Q: What is the target, and where does the antibody meet it?

A: It is a cyclophilin-like domain-containing protein from Ruminococcus difficilis, possibly just one domain. The site is an aromatic-rich patch of strands and loops. All structures and outcomes here are computed predictions, untested by experiment.

Q: These are the starting sequences.

Target: MLQMKIGETSVQVEWEDNESVQALRELCFGQPLTIRMSMYGSFEQVGAIGEKLPRNDRQTTTSAGDIVLYSGSNIVIFYGSNNWSYTRLDR

Antibody Fv: VH: QVQLQQPGADLVRPGVSVKLSCKASGYTLTFDAINWVKQRPGQGLEWIGMIDPDTGSSRLSQKFKDKATLTVDKSSSTAYMQLSSPTSEDSAVYYCARSEHPHGELEYWGQGTLVTVSA VL: DIVLTQSPASLTVSLGQRATISCRASKSLSNLGENFLEWYQQKPGQPPKLLIYRASTLASGIPARFSGSGSRTDFTLTINPVEADDVATYYCQQQYDQYLTFGGGTKLEIK

The predicted pose of the binder on its target:
């Protein structure tokens, strides 16, 4: 079961059923993955995974709370909207 | 080290589309954006738009939506900007500039291409 | 589009004095304690060069006599002390939304 914390706060995520999420689960097996996030613009936080994951990028309009994979290598968590090419990680 | 190579000048006839190039080298980053910036002689900077060279995703300012088209060639690490139907108003220096993130600061700049549109 | 208004349009100072350049945004550039405004220096015949990002963070290799301050809609670039090498035009730029915009520029001259 893939679980996420932001700081010390557990976050409930409905994960997608795709290759990217499966690869993320495998990467986190046995040890937590800690990602340092930076804010960019008024709508997103971005952090590098440290590895490339499988991706299936599509033009995507995001909403607050969305979690995506960008360029196969970064997790992006939105607190606003953007329209760009991403692979969704949550539903 | 990141470098952006642009031709120094391009002489263009009115109405004949021109395609400007920006060749990137020293890339080791996971994602970035190539921005295009116009500067007419003695004038300020105008943002034209940006393109992600990895995914091809692009965004143009409203002013340039019908003037510029942004493309990439991943195999040569070259970004392109095409100016359609050039007029004298398009005579300017055109810079490409790179950020490590699509909404990050423009840390690396090409030397610019001077486009001159004349009869 | 977010409009950035710089003042003054031009500025003449003596060597060793303080130069102060203002940038005012048409809407707040702040979110969650961050201010999404950059400052660039451009000398004649050269591309712009990043000086300050996130309103107040000095870019790599930039001398400490450059500093940025401000928040929300009002931002300031300060050069203290001014040196001969600082003759240039200075631009603010926002990256708050998905569409970048620049200020009109401030030309700095030494008398």
């Amino acid at each position: 079961m893939l679980q996420m914390k932001i700081g010390e706060t557990s976050v409930q995520v409905e994960w997608e059923d795709n290759e990217s999420v499966q690869a993320l689960r495998e990467l986190c097996f046995g040890q937590p993955l800690t990602i340092r996030m930076s804010m960019y613009g008024s709508f997103e936080q971005v952090g590098a995974i440290g590895e490339k994951l499988p991706r299936n990028d599509r033009q995507t309009t995001t909403s607050a709370g969305d979690i995506v994979l960008y360029s196969g290598s970064n997790i992006v968590i939105f607190y606003g909207s953007n329209n760009w090419s991403y692979t969704r990680l949550d539903r | 080290q990141v470098q952006l190579q642009q031709p120094g000048a391009d002489l263009v006839r009115p109405g004949v589309s021109v395609k400007l190039s920006c060749k990137a080298s020293g890339y080791t980053l996971t994602f970035d954006a190539i921005n295009w910036v116009k500067q007419r002689p003695g004038q300020g900077l105008e943002w034209i738009g940006m393109i992600d060279p990895d995914t091809g995703s692009s965004r143009l300012s409203q002013k340039f939506k019908d003037k510029a088209t942004l493309t990439v060639d991943k195999s040569s690490s070259t970004a392109y900007m095409q100016l359609s139907s050039p007029t004298s108003e398009d005579s300017a220096v055109y810079y490409c500039a790179r950020s490590e993130h699509p909404h990050g600061e423009l840390e690396y700049w090409g030397q610019g291409t001077l486009v001159t549109v004349s009869a | 589009d977010i409009v950035l208004t710089q003042s003054p349009a031009s500025l003449t100072v003596s060597l060793g004095q303080r130069a102060t350049i203002s940038c005012r945004a048409s809407k707040s550039l702040s979110n969650l304690g961050e201010n999404f405004l950059e400052w660039y220096q451009q000398k004649p015949g050269q591309p712009p060069k990043l000086l300050i990002y996130r309103a107040s963070t000095l870019a790599s290799g930039i001398p400490a006599r450059f500093s940025g301050s401000g928040s929300r809609t009002d931002f300031t670039l300060t050069i203290n002390p001014v040196e001969a090498d600082d003759v240039a035009t200075y631009y603010c730029q926002q990256q708050y939304d998905q569409y970048l915009t620049f200020g009109g520029g401030t030309k700095l001259e030494i008398k």

How are residues named?

A: Numbering is sequential along each chain. H: and L: mark the antibody's heavy and light chains; target residues have no prefix.

Q: What does H:p.Pro102Ser + H:p.His103Leu do?

A: In CDR-H3, H:Pro102 rests against Tyr70 and Trp84, while H:His103 touches Tyr40 and Phe43 and hydrogen-bonds to Glu44. The design is predicted to bind far worse. No reliable pose emerges; losing both proline's rigidity and a polar contact may be responsible.

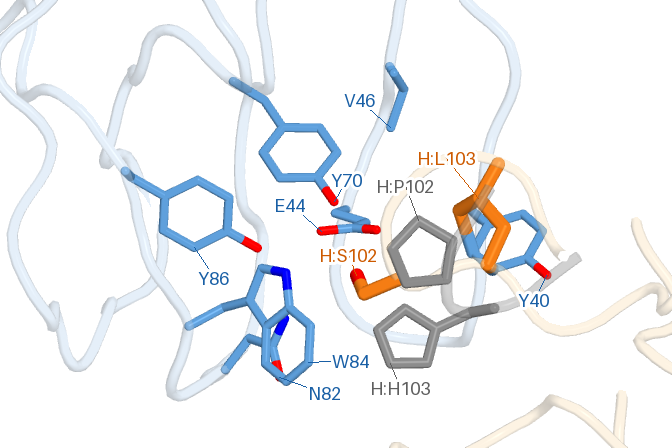
H:p.Pro102Ser + H:p.His103Leu near Tyr40, Glu44 and Trp84, with old side chains gray, new ones orange and target residues blue. In every panel, a dashed line is a polar contact in that particular model; only those that persist from model to model count as bonds in the text.

Q: And H:p.Phe31Asn + H:p.Pro102Asn?

A: H:Phe31, in CDR-H1, contacts Tyr70 and Asn74, and the proline shares Tyr70. This is a predicted loss. The placement is uncertain, but small polar amides probably cover aromatic rings poorly.

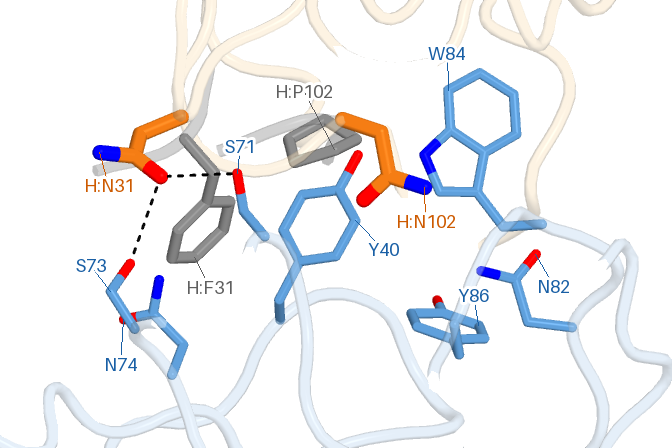
H:p.Phe31Asn + H:p.Pro102Asn near Asn74 and Trp84.

Q: What about H:p.Thr55Ser + L:p.Glu34Tyr?

A: H:Thr55 in CDR-H2 touches Ser85, and L:Glu34 in CDR-L1 touches Met39. Predicted binding is about unchanged. The serine only grazes Ser85 and the tyrosine keeps Met39, suggesting tolerant positions.

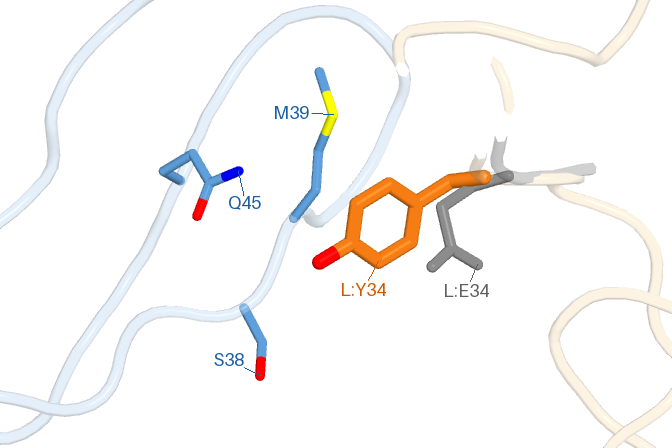
L:p.Glu34Tyr beside Met39.

Q: How does H:p.Pro102Leu + L:p.Tyr96Asn fare?

A: The proline lies against Tyr70 and Trp84; L:Tyr96, in CDR-L3, touches Ser42 and hydrogen-bonds to it through the backbone. A large predicted loss follows, without a dependable pose. Hydrophobicity alone may not replace proline, though the asparagine could also be responsible.

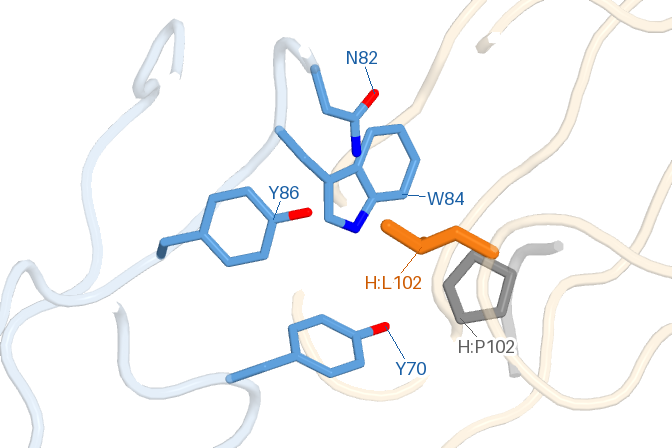
H:p.Pro102Leu near Tyr70 and Trp84.

Q: What happens with H:p.His101Phe + L:p.Gln98Tyr?

A: H:His101 contacts Tyr40 and Val46 and hydrogen-bonds to Glu44. L:Gln98 touches Phe43 and bonds to the Ser81 backbone. The pair is predicted to bind much worse. The pose is unresolved, but phenylalanine's ring cannot hydrogen-bond to Glu44, which may matter.

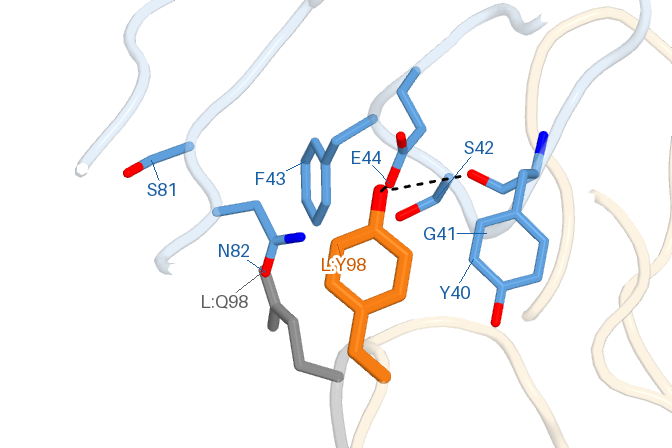
L:p.Gln98Tyr near Phe43, Glu44 and Ser81.

Q: And H:p.Asp54Gln + H:p.Pro102Phe?

A: H:Asp54 forms a salt bridge with Arg55 and a hydrogen bond with Ser71; the proline meets Tyr70 and Trp84. The predicted loss is large, again with no trustworthy pose. Removing the charge or crowding CDR-H3 could each explain it.

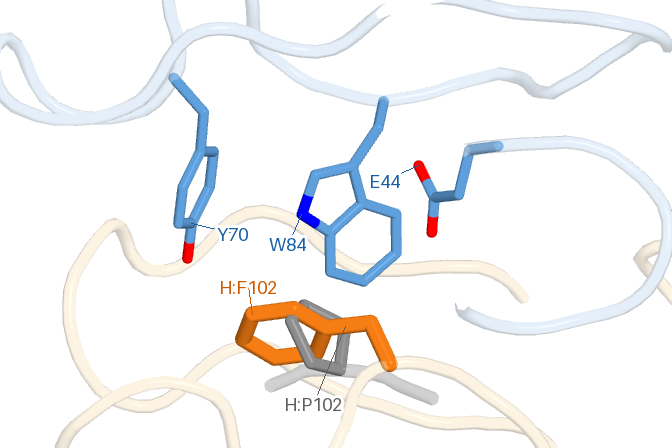
H:p.Pro102Phe near Tyr70 and Trp84.

Q: What comes of H:p.His101Tyr + H:p.His103Arg?

A: Both histidines touch Tyr40 and bond to Glu44. Predicted binding stays roughly level. The tyrosine keeps its predecessor's contacts and adds Tyr70, while the arginine merely brushes Tyr40, so the effects may cancel.

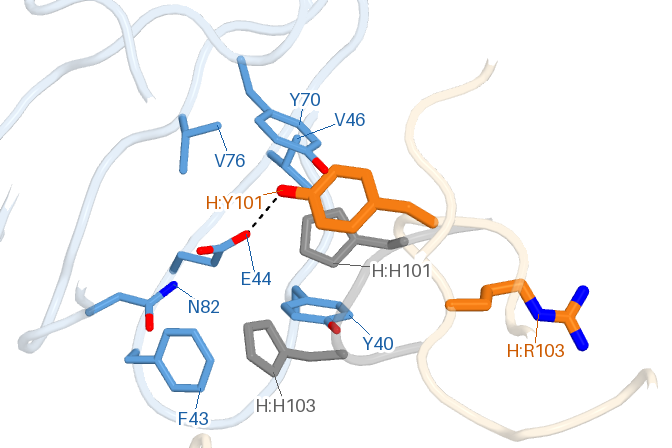
H:p.His101Tyr + H:p.His103Arg near Tyr40, Glu44 and Tyr70.

Q: How about H:p.Asp52Thr + H:p.Asp54Asn?

A: H:Asp52 bonds to Tyr70 and touches Trp84, while H:Asp54 engages Arg55 and Ser71. This design is predicted to bind worse. The Trp84 and Ser71 contacts survive, but the Tyr70 bond and salt bridge disappear, suggesting that the carboxylates matter.

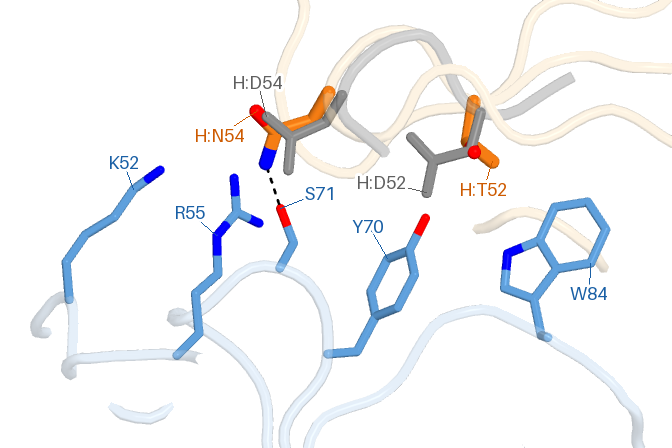
H:p.Asp52Thr + H:p.Asp54Asn near Arg55, Tyr70 and Ser71.

Q: And L:p.Phe36Arg + L:p.Gln98Arg?

A: L:Phe36 covers Met39, Tyr40 and Gly41; L:Gln98 meets Phe43 and Ser81. The result is a predicted loss. L:Arg36 trades that packing for a bond to the Met39 backbone, and L:Arg98 touches Phe43 and Asn82. Charged chains probably suit this largely nonpolar stretch poorly.

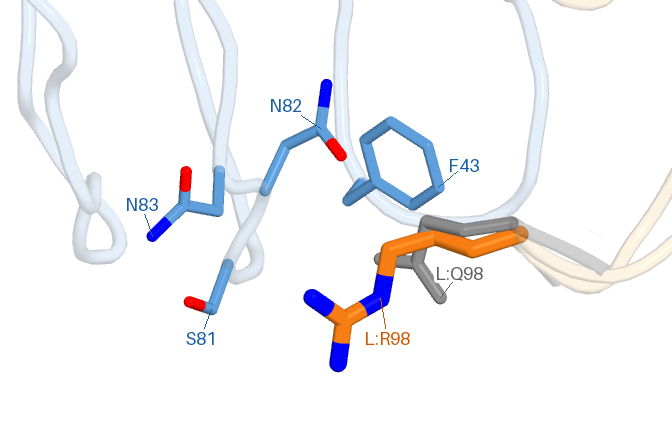
L:p.Gln98Arg near Phe43 and Asn82.

Q: What does H:p.Phe31Leu + H:p.His101Tyr give?

A: The phenylalanine touches Tyr70 and Asn74; the histidine meets Tyr40, Glu44 and Val46. It is predicted to bind better and becomes the best design so far. H:Leu31 keeps Tyr70, while H:Tyr101 retains the Glu44 bond and adds packing against Glu44 and Tyr70. A larger ring that still donates a hydrogen bond plausibly helps, though the leucine may contribute.

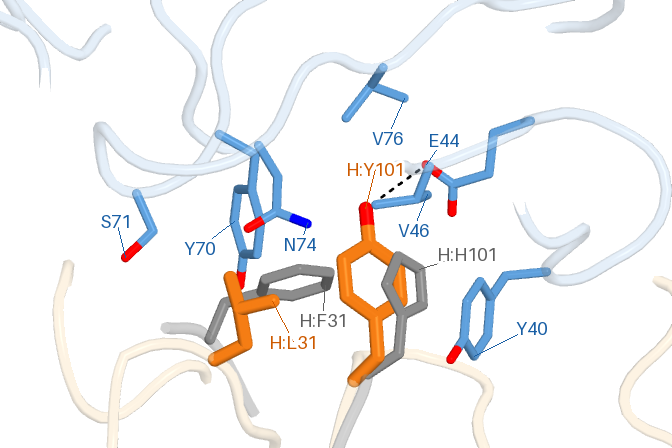
H:p.Phe31Leu + H:p.His101Tyr near Glu44, Val46 and Tyr70.

Q: On that background, what about H:p.Ala33Leu + L:p.Gln98Tyr?

A: H:Ala33 has no lasting contact, and L:Gln98 meets Phe43 and the Ser81 backbone. The predicted gain is large, and both mutations carry forward. L:Tyr98 lies against Tyr40, Phe43, Glu44 and Asn82 and bonds to Glu44. H:Leu33 only skims Tyr70 and Trp84, but H:Tyr101 shifts to reach Trp84 and Tyr86. Wider aromatic packing probably helps. Since L:Tyr98 also appeared in the predicted loss with H:Phe101, its neighbours seem to matter.

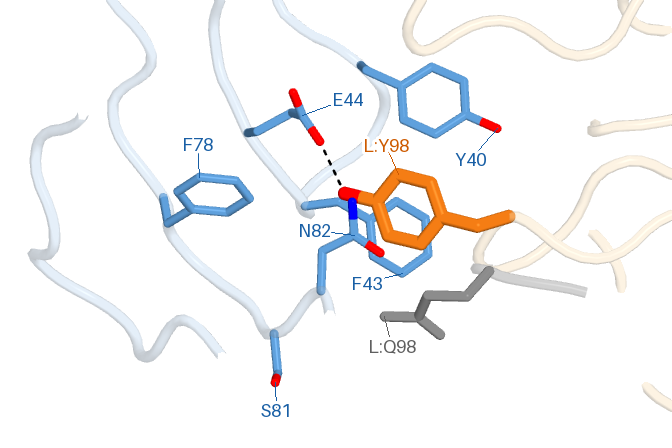
L:p.Gln98Tyr among Tyr40, Phe43, Glu44 and Asn82.

Q: And H:p.Ser57Asn + L:p.Tyr98His?

A: H:Ser57 touches Trp84, and L:Tyr98 spans Tyr40, Phe43, Glu44 and Asn82. This is predicted to bind far worse than the best design so far. The asparagine adds Ser85. The histidine keeps the Glu44 bond but loses packing on Glu44 and Asn82, perhaps being too small.

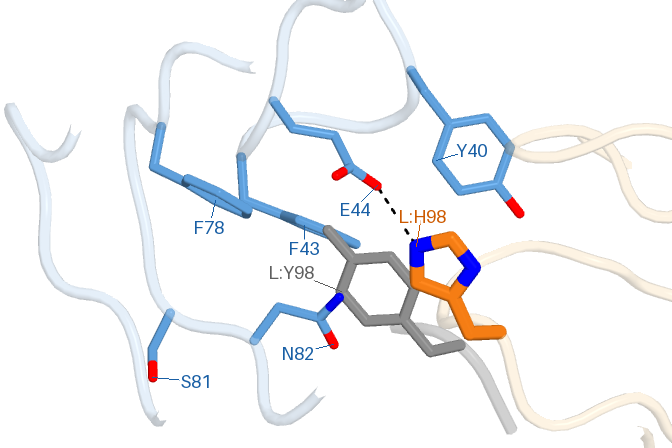
L:p.Tyr98His near Phe43, Glu44 and Asn82.

Q: What of H:p.Tyr101Ile + L:p.Tyr98Ile?

A: Both tyrosines bond to Glu44 amid aromatic neighbours, and H:Tyr101 also bonds to Tyr86. A large predicted loss results. H:Ile101 touches Tyr40, Val46 and Tyr70, and L:Ile98 only Phe43. With those hydrogen bonds gone, nonpolar bulk appears insufficient.

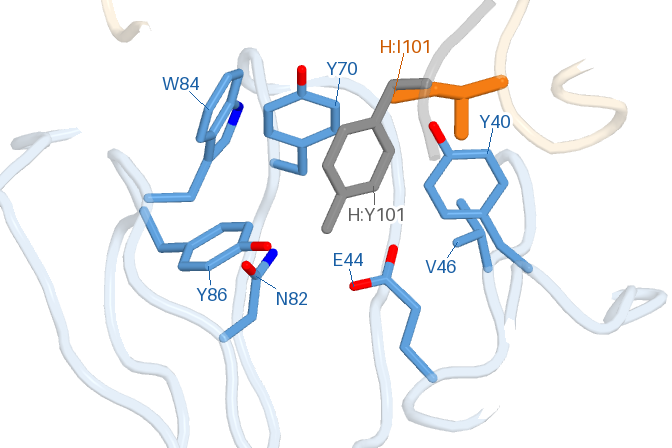
H:p.Tyr101Ile near Glu44, Tyr70 and Tyr86.

Q: How does H:p.Pro53Leu + H:p.Ser58Thr turn out?

A: In CDR-H2, H:Pro53 makes no regular contact and H:Ser58 grazes Trp84. There is essentially no predicted change, and neither mutation is kept. The replacements stay equally peripheral, which probably explains it.

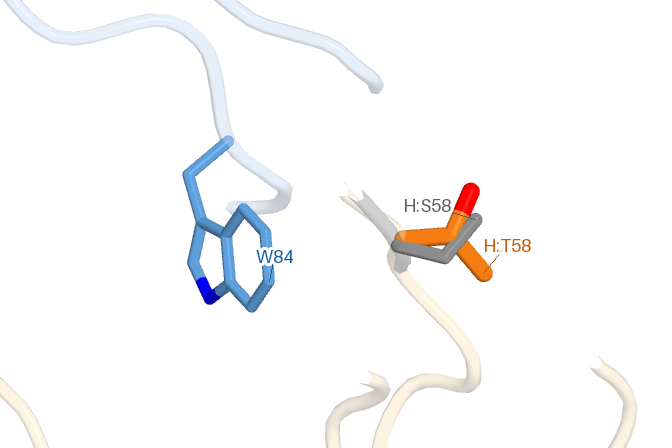
H:p.Ser58Thr beside Trp84.

Q: And H:p.Tyr101Pro + H:p.Pro102Ser?

A: H:Tyr101 reaches Glu44, Tyr70, Trp84 and Tyr86, while H:Pro102 now sits against Tyr40, Glu44 and Val46. The design is predicted to bind much worse. The new proline hardly reaches Tyr40 and Tyr70, and the serine keeps only Val46. CDR-H3 loses most of its contacts here and probably its shape.

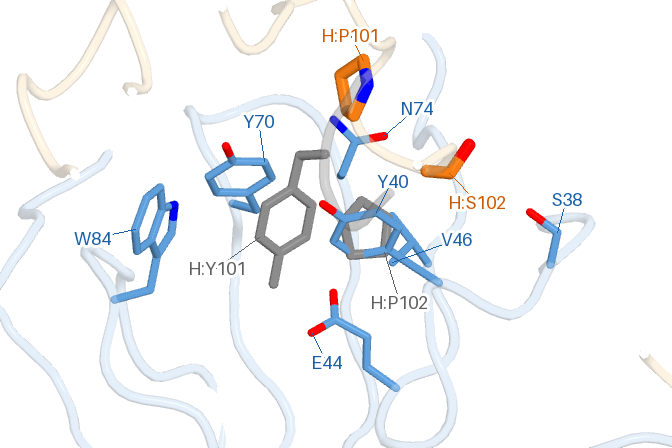
H:p.Tyr101Pro + H:p.Pro102Ser near Glu44, Val46 and Tyr70.

Q: What follows from L:p.Asn31Ser + L:p.Leu32Trp?

A: Both CDR-L1 residues touch Gly41 and Ser42; the asparagine also contacts Phe43 and bonds to Ser42. A predicted gain makes this the best design so far. L:Ser31 preserves the Ser42 bonds, and L:Trp32 extends to Met39 and Tyr79. The broad indole probably covers more nonpolar surface, although neither mutation appears alone.

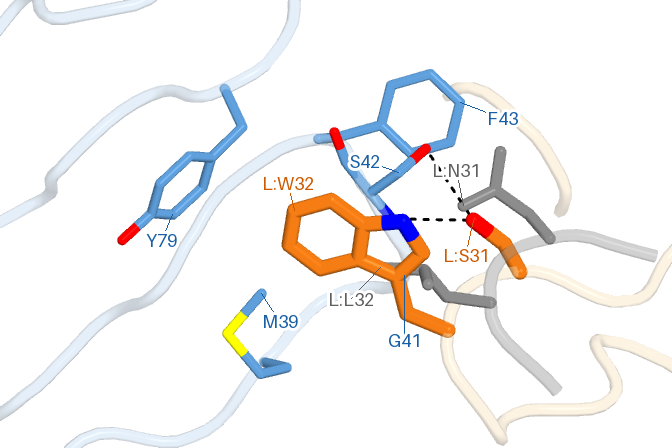
L:p.Asn31Ser + L:p.Leu32Trp near Met39, Ser42 and Tyr79.

Q: What about H:p.Leu31Phe + L:p.Tyr98His?

A: The leucine contacts Tyr70 and Asn74, and the tyrosine Tyr40, Phe43, Glu44 and Asn82. The predicted loss is large. The phenylalanine moves to Ser71 and Ser73, and the histidine again gives up packing on Glu44 and Asn82. That repetition implicates the histidine without isolating it.

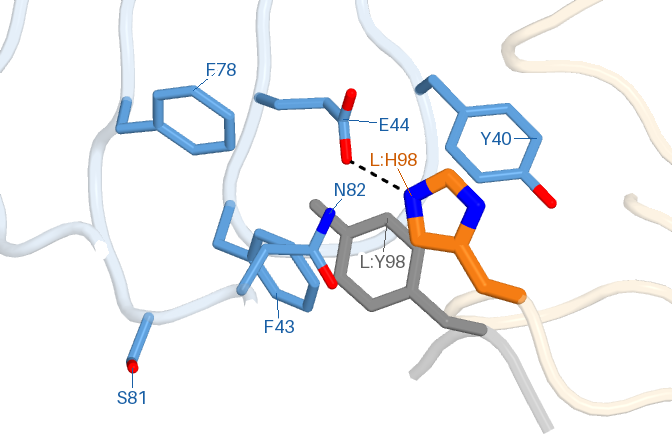
L:p.Tyr98His near Tyr40, Glu44 and Asn82.

Q: And L:p.Trp32Asp + L:p.Gln95Gly?

A: L:Trp32 covers Met39, Gly41, Ser42 and Tyr79, while the L:Gln95 backbone bonds to Tyr40. This one is predicted to bind worse. Glycine keeps that bond, but aspartate touches only Gly41, so lost tryptophan packing is the likelier cause.

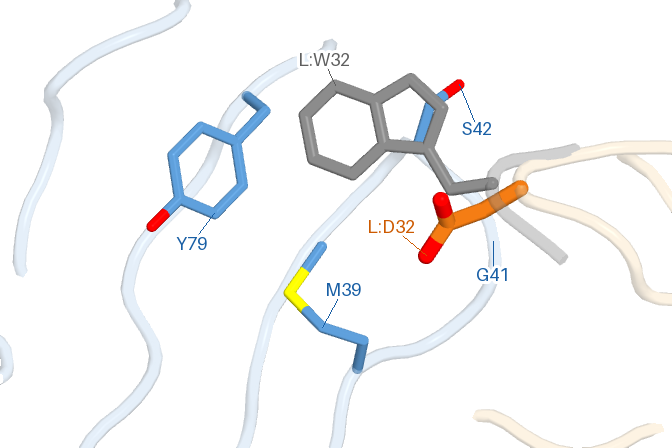
L:p.Trp32Asp near Met39, Gly41 and Tyr79.

Q: Which design is best overall?

A: It carries H:p.Phe31Leu + H:p.Ala33Leu + H:p.His101Tyr + L:p.Asn31Ser + L:p.Leu32Trp + L:p.Gln98Tyr. It is predicted to bind far better than the starting antibody, with a confidently modelled interface.

Its sequence: VH: QVQLQQPGADLVRPGVSVKLSCKASGYTLTLDLINWVKQRPGQGLEWIGMIDPDTGSSRLSQKFKDKATLTVDKSSSTAYMQLSSPTSEDSAVYYCARSEYPHGELEYWGQGTLVTVSA VL: DIVLTQSPASLTVSLGQRATISCRASKSLSSWGENFLEWYQQKPGQPPKLLIYRASTLASGIPARFSGSGSRTDFTLTINPVEADDVATYYCQQQYDYYLTFGGGTKLEIK

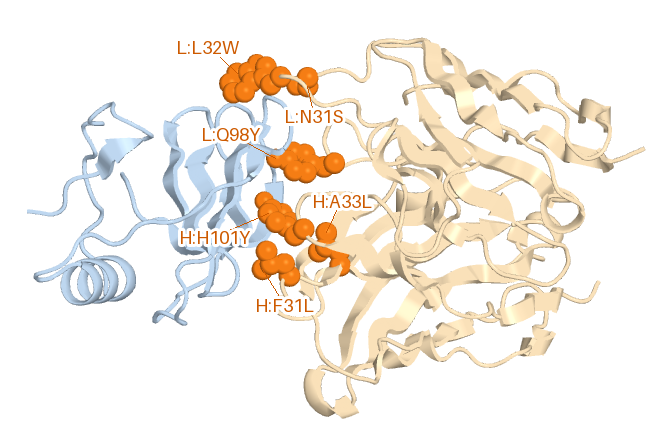
The final complex, with the target pale blue, the antibody pale orange and mutated side chains as orange spheres.

Q: What does this target want from a binder?

A: The predictions favor tyrosines at H:101 and L:98, hydrogen-bonding to Glu44 while packing among the target's aromatic rings. They favor proline at H:102, aspartates at H:52 and H:54 facing Tyr70 and Arg55, and leucines at H:31 and H:33. Along the Met39 to Ser42 stretch, they favor tryptophan at L:32, phenylalanine at L:36 and a small hydrogen-bonding residue at L:31.

They disfavor replacing H:Pro102, shrinking either tyrosine, neutralizing the aspartates, or putting charge at L:32 or L:36. Because mutations come in pairs, each single-position preference remains an inference.